Client: The target is macrophage migration inhibitory factor (MIF) from Actinobacillus: MPFLFLKTNVAISPEQEVKLKTAFGKAIALVPNKSEAVLMMELQDNARMWLRGSQPPMAFIKLSLFANPQHLGYPELTAMLTQQVAEILPILPENVYIQFDDIQAWGVNGFYLE

The starting antibody Fv is: VH: QVQLVQSGAEVKKPGASVKVSCKASGYVFTSFGMNWMRQAPGQGLEWMGWILPRSGRTTYADKFQGRVTFTLDTSISTAYMELSRLRSDDTAVYYCARMNLDTFDLDYWGQGTLVTVSS VL: DVVMTQSPLSLPVTLGQPASISCRSSQSPRGSILGSYLHWYLQKPGQSPQLLIYLISYRESGVPDRFSGSGSGTDFTLKISRVEAEDVGVYYCMQFLNGRSTFGQGTKLEIK

Where do they meet?

Consultant: With each chain numbered sequentially, the heavy chain covers target Met1, Asn33, Lys34 and Val38, the loop around Phe66, and the stretch from Val108 to Glu114. The light chain touches target Ala37 and Asn109. Every structure and binding outcome here is a computed prediction, not a measurement.

Client: The first round is light-chain p.Asn98Tyr, in CDR-L3, where asparagine grazes target Asn109 and Phe111. Would the antibody hold on more firmly?

Consultant: No, about as firmly as before, by prediction. Tyrosine rests against target Asn109 and Gly110, but heavy-chain Arg54 leaves target Glu114, perhaps offsetting that. The starting design remains the incumbent.

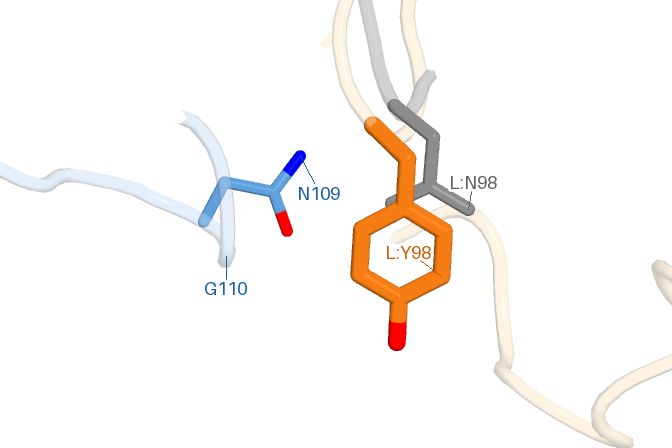
Light-chain p.Asn98Tyr, with the old side chain gray, the new one orange, and target Asn109 and Gly110 blue. Dashes in these pictures mark polar contacts in a single prediction; only those that persist from model to model count as bonds in the text.

Client: Heavy-chain Val28 lies against target Gln70, while light-chain Leu34 has no stable contact. Does heavy-chain p.Val28Thr/light-chain p.Leu34Ile diminish binding?

Consultant: No, predicted binding is about the same, so the incumbent stays. Threonine hydrogen-bonds to target Gln70, and isoleucine brushes target Asn109. That glutamine seems to accept polar and nonpolar partners alike.

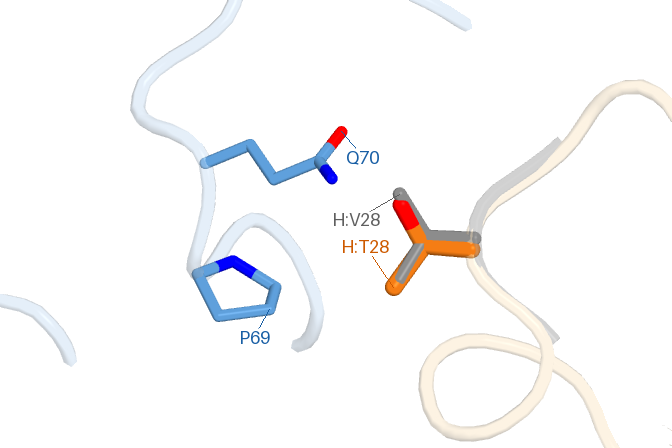
Heavy-chain p.Val28Thr with target Pro69 and Gln70.

Client: How does light-chain p.Ser36Pro/p.Asn98Gln rank? The serine has no lasting contact, and the asparagine only skims target Asn109 and Phe111.

Consultant: Above the incumbent in predicted binding, so both mutations carry forward. The longer glutamine hydrogen-bonds to the backbone of target Asn109, and light-chain Phe96 meets target Phe111. Proline makes no stable contact but may stiffen CDR-L1.

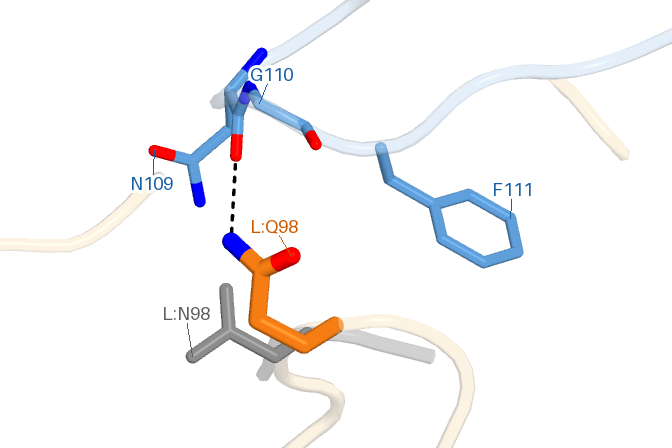
Light-chain p.Asn98Gln with target Asn109, Gly110 and Phe111.

Client: Would light-chain p.Gln98Asn, reverting the residue bonded to target Asn109, give a firmer hold?

Consultant: No, the modelled hold is similar, and the incumbent keeps glutamine. Asparagine again just grazes target Asn109 and Phe111. The bond therefore looks dispensable, which points to light-chain Pro36 as the likelier source of the earlier gain.

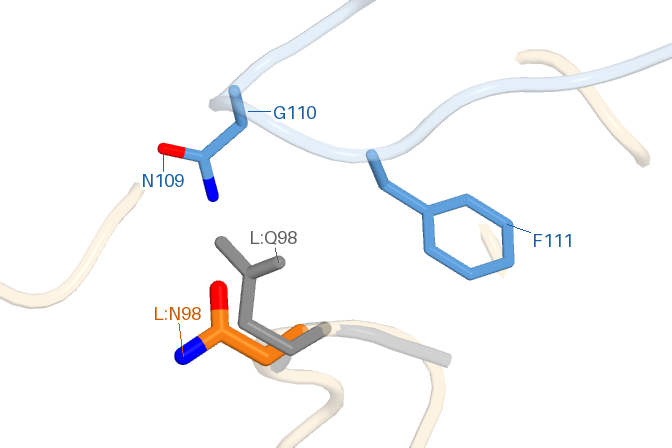
Light-chain p.Gln98Asn with target Asn109, Gly110 and Phe111.

Client: Heavy-chain Arg54 hydrogen-bonds to target Gln104, heavy-chain Phe104 sits on target Val108 and Leu113, and light-chain Gln98 bonds to target Asn109. Is binding diminished by heavy-chain p.Arg54Tyr/heavy-chain p.Phe104Trp/light-chain p.Gln98Val?

Consultant: Yes, greatly, in the prediction, and all are dropped. No reliable arrangement of the complex emerges. Tryptophan may crowd the hydrophobic patch, or arginine's bonds may be missed, but neither effect is isolated.

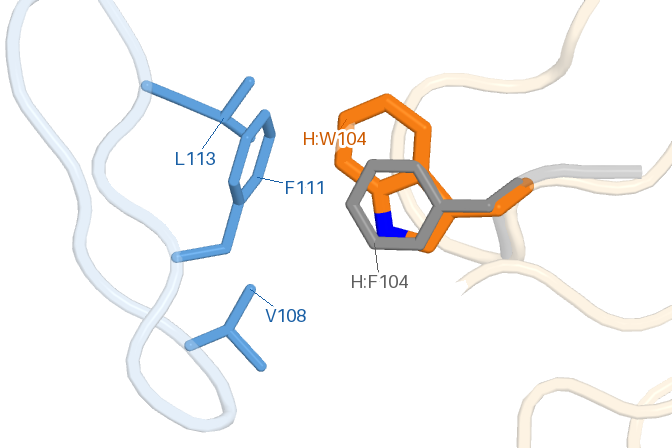
Heavy-chain p.Phe104Trp with target Val108, Phe111 and Leu113.

Client: Where does heavy-chain p.Phe32Met/light-chain p.Gly99Gln rank? The phenylalanine leans on target Asn33, and the glycine hardly reaches target Phe111.

Consultant: Below the incumbent in computed binding, so neither is kept. Methionine still meets target Asn33 and glutamine lies against target Phe111, but hydrogen bonds to the backbones of target Ala67 and Asn109 disappear. Replacing a flexible glycine may strain CDR-L3, though either mutation could be responsible.

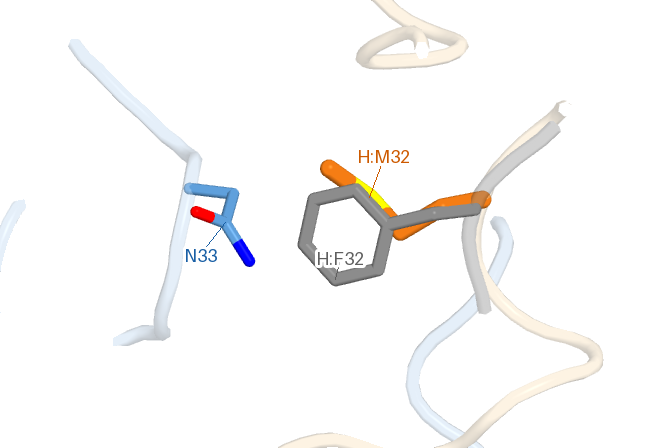
Heavy-chain p.Phe32Met with target Asn33.

Client: Heavy-chain Ser31 bonds to the backbone of target Ala67, and heavy-chain Asp107 brushes target Asn33. Heavy-chain Asp102 bonds to the target's Met1 backbone, forms a salt bridge with its Lys34 and touches its Val38. Would heavy-chain p.Ser31Phe/p.Asp102Ser/p.Asp107Pro hold more firmly?

Consultant: No, far less firmly, by prediction, so the incumbent stands. The antibody cannot be placed with confidence. Lost polar bonds or a proline distorting CDR-H3 could each contribute.

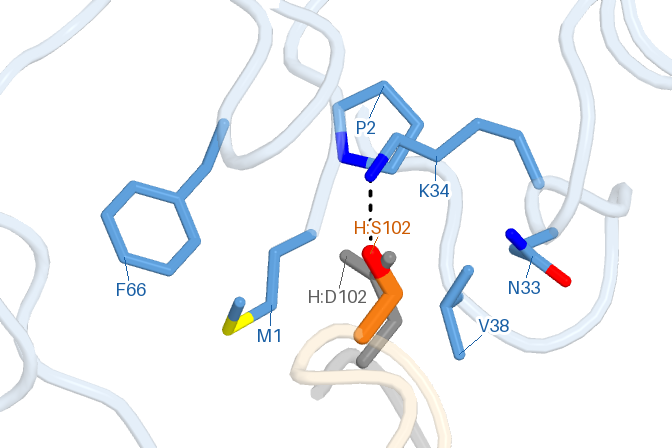
Heavy-chain p.Asp102Ser with target Met1, Pro2, Asn33, Lys34, Val38 and Phe66.

Client: Does heavy-chain p.Asp102Val alone, replacing that partner of target Met1, Lys34 and Val38, diminish binding?

Consultant: Yes, predicted binding falls sharply, and valine is discarded. Again there is no dependable placement. Valine can neither pair with lysine's positive charge nor accept a side-chain hydrogen bond, which probably explains the loss.

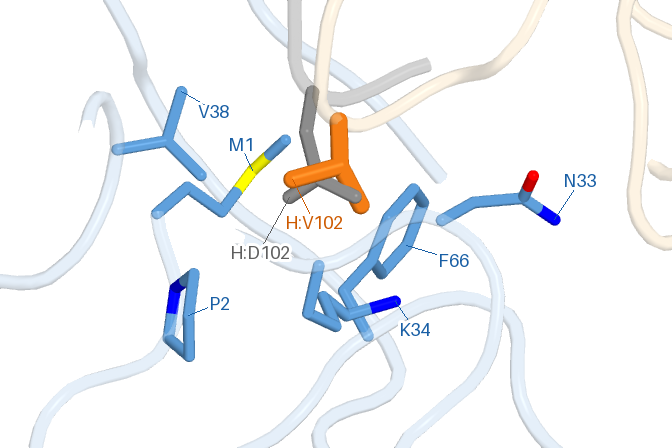
Heavy-chain p.Asp102Val with target Met1, Pro2, Asn33, Lys34, Val38 and Phe66.

Client: How should heavy-chain p.Phe32Asn rank, replacing the CDR-H1 ring that rests on target Asn33?

Consultant: Above the incumbent in modelled binding, and it takes over. Asparagine hydrogen-bonds to target Asn33, and heavy-chain Asn100 nestles against the same residue, although heavy-chain Ser31 loses its bond to target Ala67. The target's amide apparently prefers another amide to nonpolar phenylalanine or methionine.

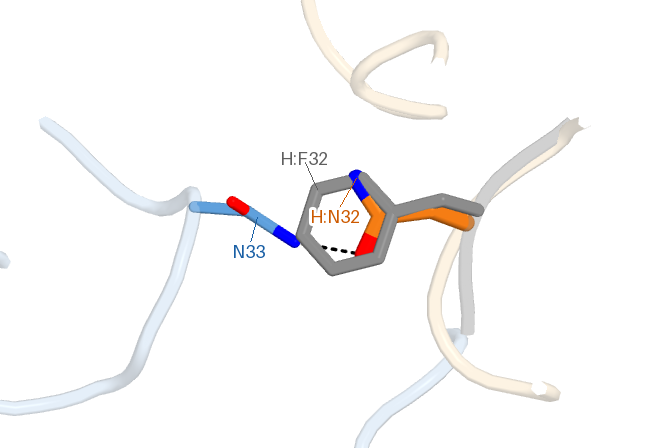
Heavy-chain p.Phe32Asn with target Asn33.

Client: Light-chain Tyr58, in CDR-L2, covers target Ala37. Would p.Tyr58Trp there hold more firmly?

Consultant: Yes, a firmer hold is predicted, and it joins the incumbent. Tryptophan spans target Glu36 and Ala37, and light-chain Leu55 settles against that alanine too. The broader ring probably buries more of this loop.

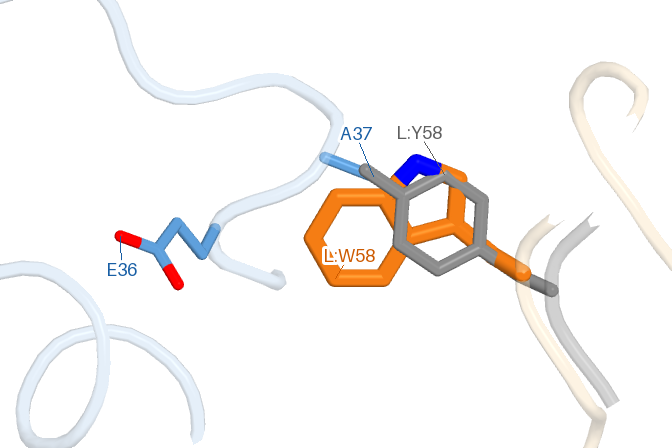
Light-chain p.Tyr58Trp with target Glu36 and Ala37.

Client: Is binding diminished by heavy-chain p.Asp102Leu, at the aspartate engaging target Met1, Lys34 and Val38?

Consultant: Yes, the computed loss is large, and aspartate stays. Leucine fits against target Lys34, Val38, Phe66 and Trp106, but lacks the salt bridge and backbone bond. Hydrophobic contact seems a poor substitute for them.

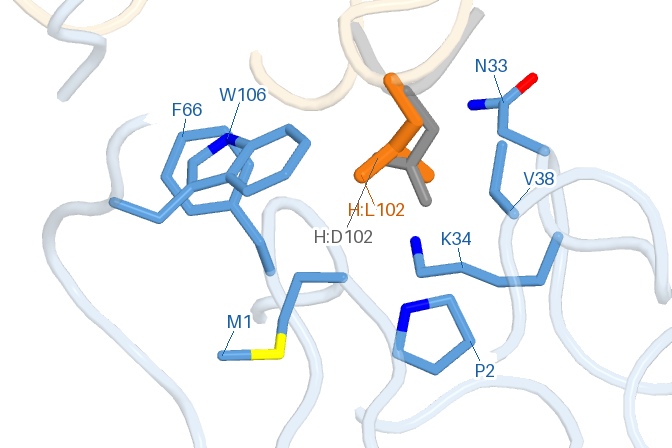
Heavy-chain p.Asp102Leu with target Met1, Pro2, Asn33, Lys34, Val38, Phe66 and Trp106.

Client: Heavy-chain Arg57, in CDR-H2, bonds to the backbone of target Tyr112. Where does heavy-chain p.Arg57Lys rank?

Consultant: Level with the incumbent in predicted binding, so it is not adopted. Lysine keeps the charge but has no persistent contact, suggesting that arginine's bond adds little.

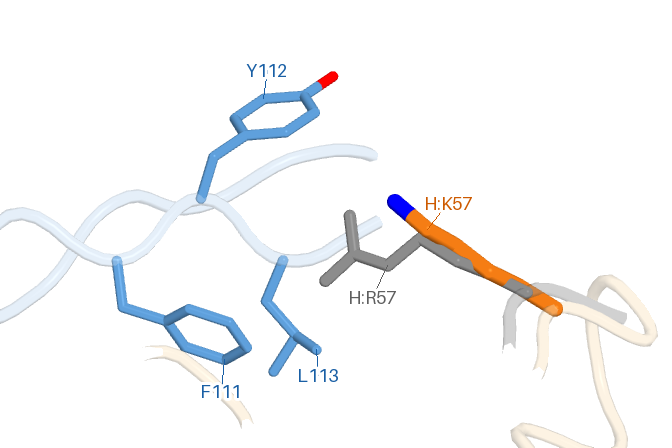
Heavy-chain p.Arg57Lys with target Phe111, Tyr112 and Leu113.

Client: Heavy-chain Leu52 skims target Leu113 and Glu114, heavy-chain Asp105 has no stable contact, and light-chain Ile33 grazes target Asn109. Would heavy-chain p.Leu52Asn/heavy-chain p.Asp105Ser/light-chain p.Ile33Leu hold more firmly?

Consultant: Yes, more firmly in the model, and all carry forward. Asparagine hydrogen-bonds to the backbone of target Glu114, while serine and leucine engage no more than their predecessors. Heavy-chain Arg54 gains contact with target Phe66 and Ala67 but loses a bond to target Gln104. Heavy-chain Trp50 and Arg57 release target Phe111 and Tyr112. The new backbone bond may help, but credit belongs to the set.

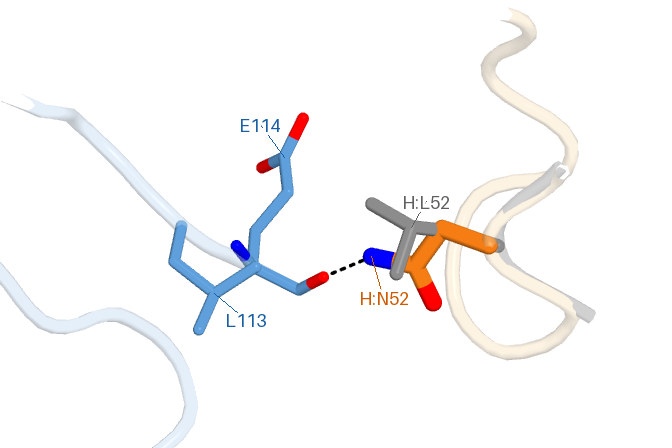
Heavy-chain p.Leu52Asn with target Leu113 and Glu114.

Client: Light-chain Leu33 only brushes target Asn109. Does p.Leu33Ala there diminish binding?

Consultant: No, expected binding is essentially unchanged, and the incumbent keeps leucine. Alanine has no lasting contact, so that faint touch probably matters little.

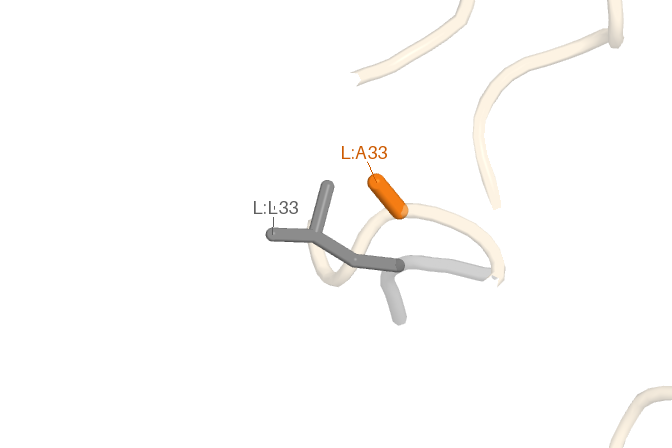
Light-chain p.Leu33Ala, with no target residue near enough to draw.

Client: How does heavy-chain p.Asp102Tyr rank, exchanging the aspartate bonded to target Met1 and Lys34?

Consultant: Far below the incumbent in predicted binding, so it is set aside. Tyrosine touches target Met1, Pro2, Lys34, Val38 and Phe66, and hydrogen-bonds to that lysine and the phenylalanine's backbone. Yet like serine, valine and leucine, it is uncharged. The likely need is a compact negative group beside target Lys34.

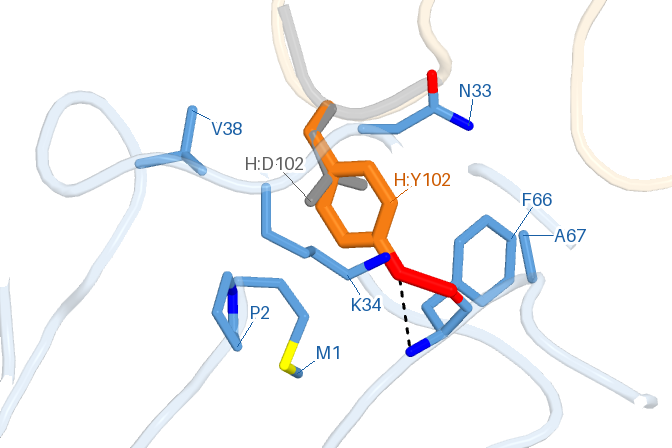
Heavy-chain p.Asp102Tyr with target Met1, Pro2, Asn33, Lys34, Val38, Phe66 and Ala67.

Client: Heavy-chain Ser105 has no regular target partner, while light-chain Gln98 bonds to the backbone of target Asn109. Would heavy-chain p.Ser105Pro/light-chain p.Gln98Asn tighten the hold?

Consultant: No, the modelled hold is weaker, and neither is retained. Proline makes no stable contact, and asparagine merely skims target Gly110 and Phe111. Target Val38 now meets heavy-chain Thr103 instead of heavy-chain Asp102. Since the asparagine alone is neutral in an earlier background, proline reshaping CDR-H3 is the likelier cause.

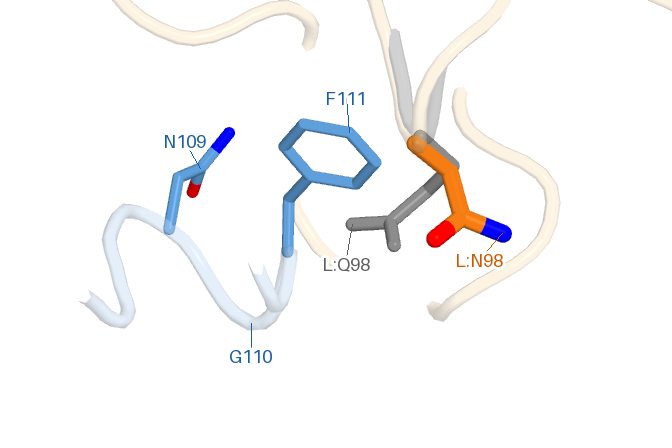
Light-chain p.Gln98Asn with target Asn109, Gly110 and Phe111.

Client: Light-chain Tyr37 lies against target Asn109. Is binding diminished by p.Tyr37Ala there?

Consultant: No, it is predicted to be about the same, and the incumbent stays. Alanine loses the contact, suggesting that the ring contributes little at this loop.

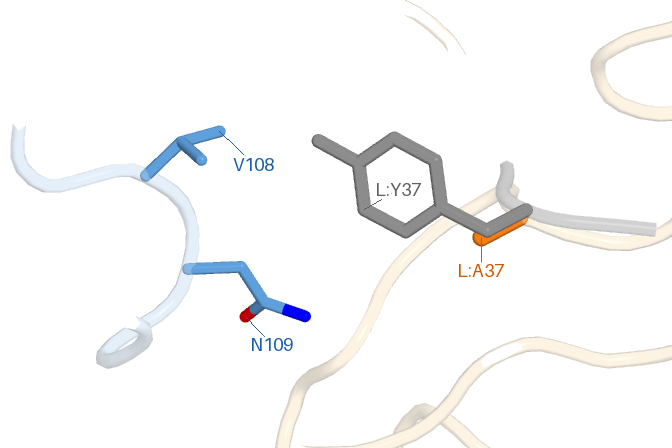
Light-chain p.Tyr37Ala with target Val108 and Asn109.

Client: Which design is best overall?

Consultant: The last incumbent: VH: QVQLVQSGAEVKKPGASVKVSCKASGYVFTSNGMNWMRQAPGQGLEWMGWINPRSGRTTYADKFQGRVTFTLDTSISTAYMELSRLRSDDTAVYYCARMNLDTFSLDYWGQGTLVTVSS VL: DVVMTQSPLSLPVTLGQPASISCRSSQSPRGSLLGPYLHWYLQKPGQSPQLLIYLISWRESGVPDRFSGSGSGTDFTLKISRVEAEDVGVYYCMQFLQGRSTFGQGTKLEIK

It carries heavy-chain p.Phe32Asn/p.Leu52Asn/p.Asp105Ser and light-chain p.Ile33Leu/p.Ser36Pro/p.Tyr58Trp/p.Asn98Gln. Its predicted binding is far better than the starting design's, and its interface is confidently modelled.

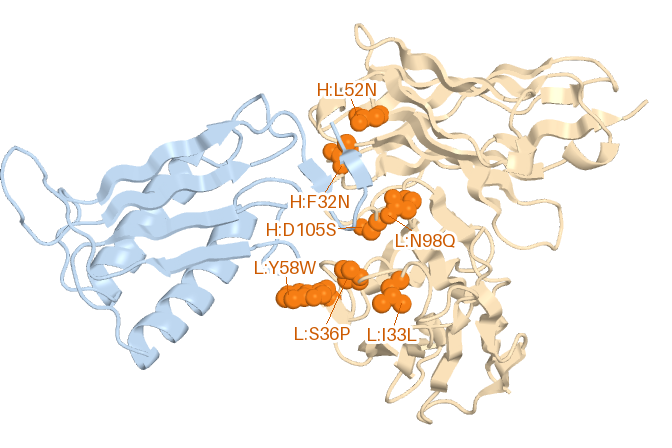
The final complex, with the target pale blue, the antibody pale orange, and side chains that differ from the start as orange spheres.

Client: So what does this target want from a binder?

Consultant: Above all, the predictions favor heavy-chain Asp102, pairing with target Lys34 and the backbone of target Met1. They also favor an amide at heavy-chain position 32 facing target Asn33, and a broad aromatic ring at light-chain position 58 over target Glu36 and Ala37. Heavy-chain Asn52 and light-chain Pro36 look useful, though each arrives with other mutations. Heavy-chain Leu101 and Phe104 cover the target's hydrophobic Phe66, Val108, Phe111 and Leu113, but neither is tested alone.

Heavy-chain positions 28 and 57 and light-chain positions 33, 37 and 98 appear more tolerant. The predictions argue against uncharged replacements for heavy-chain Asp102, however much surface they touch, and, less certainly, against new prolines in CDR-H3.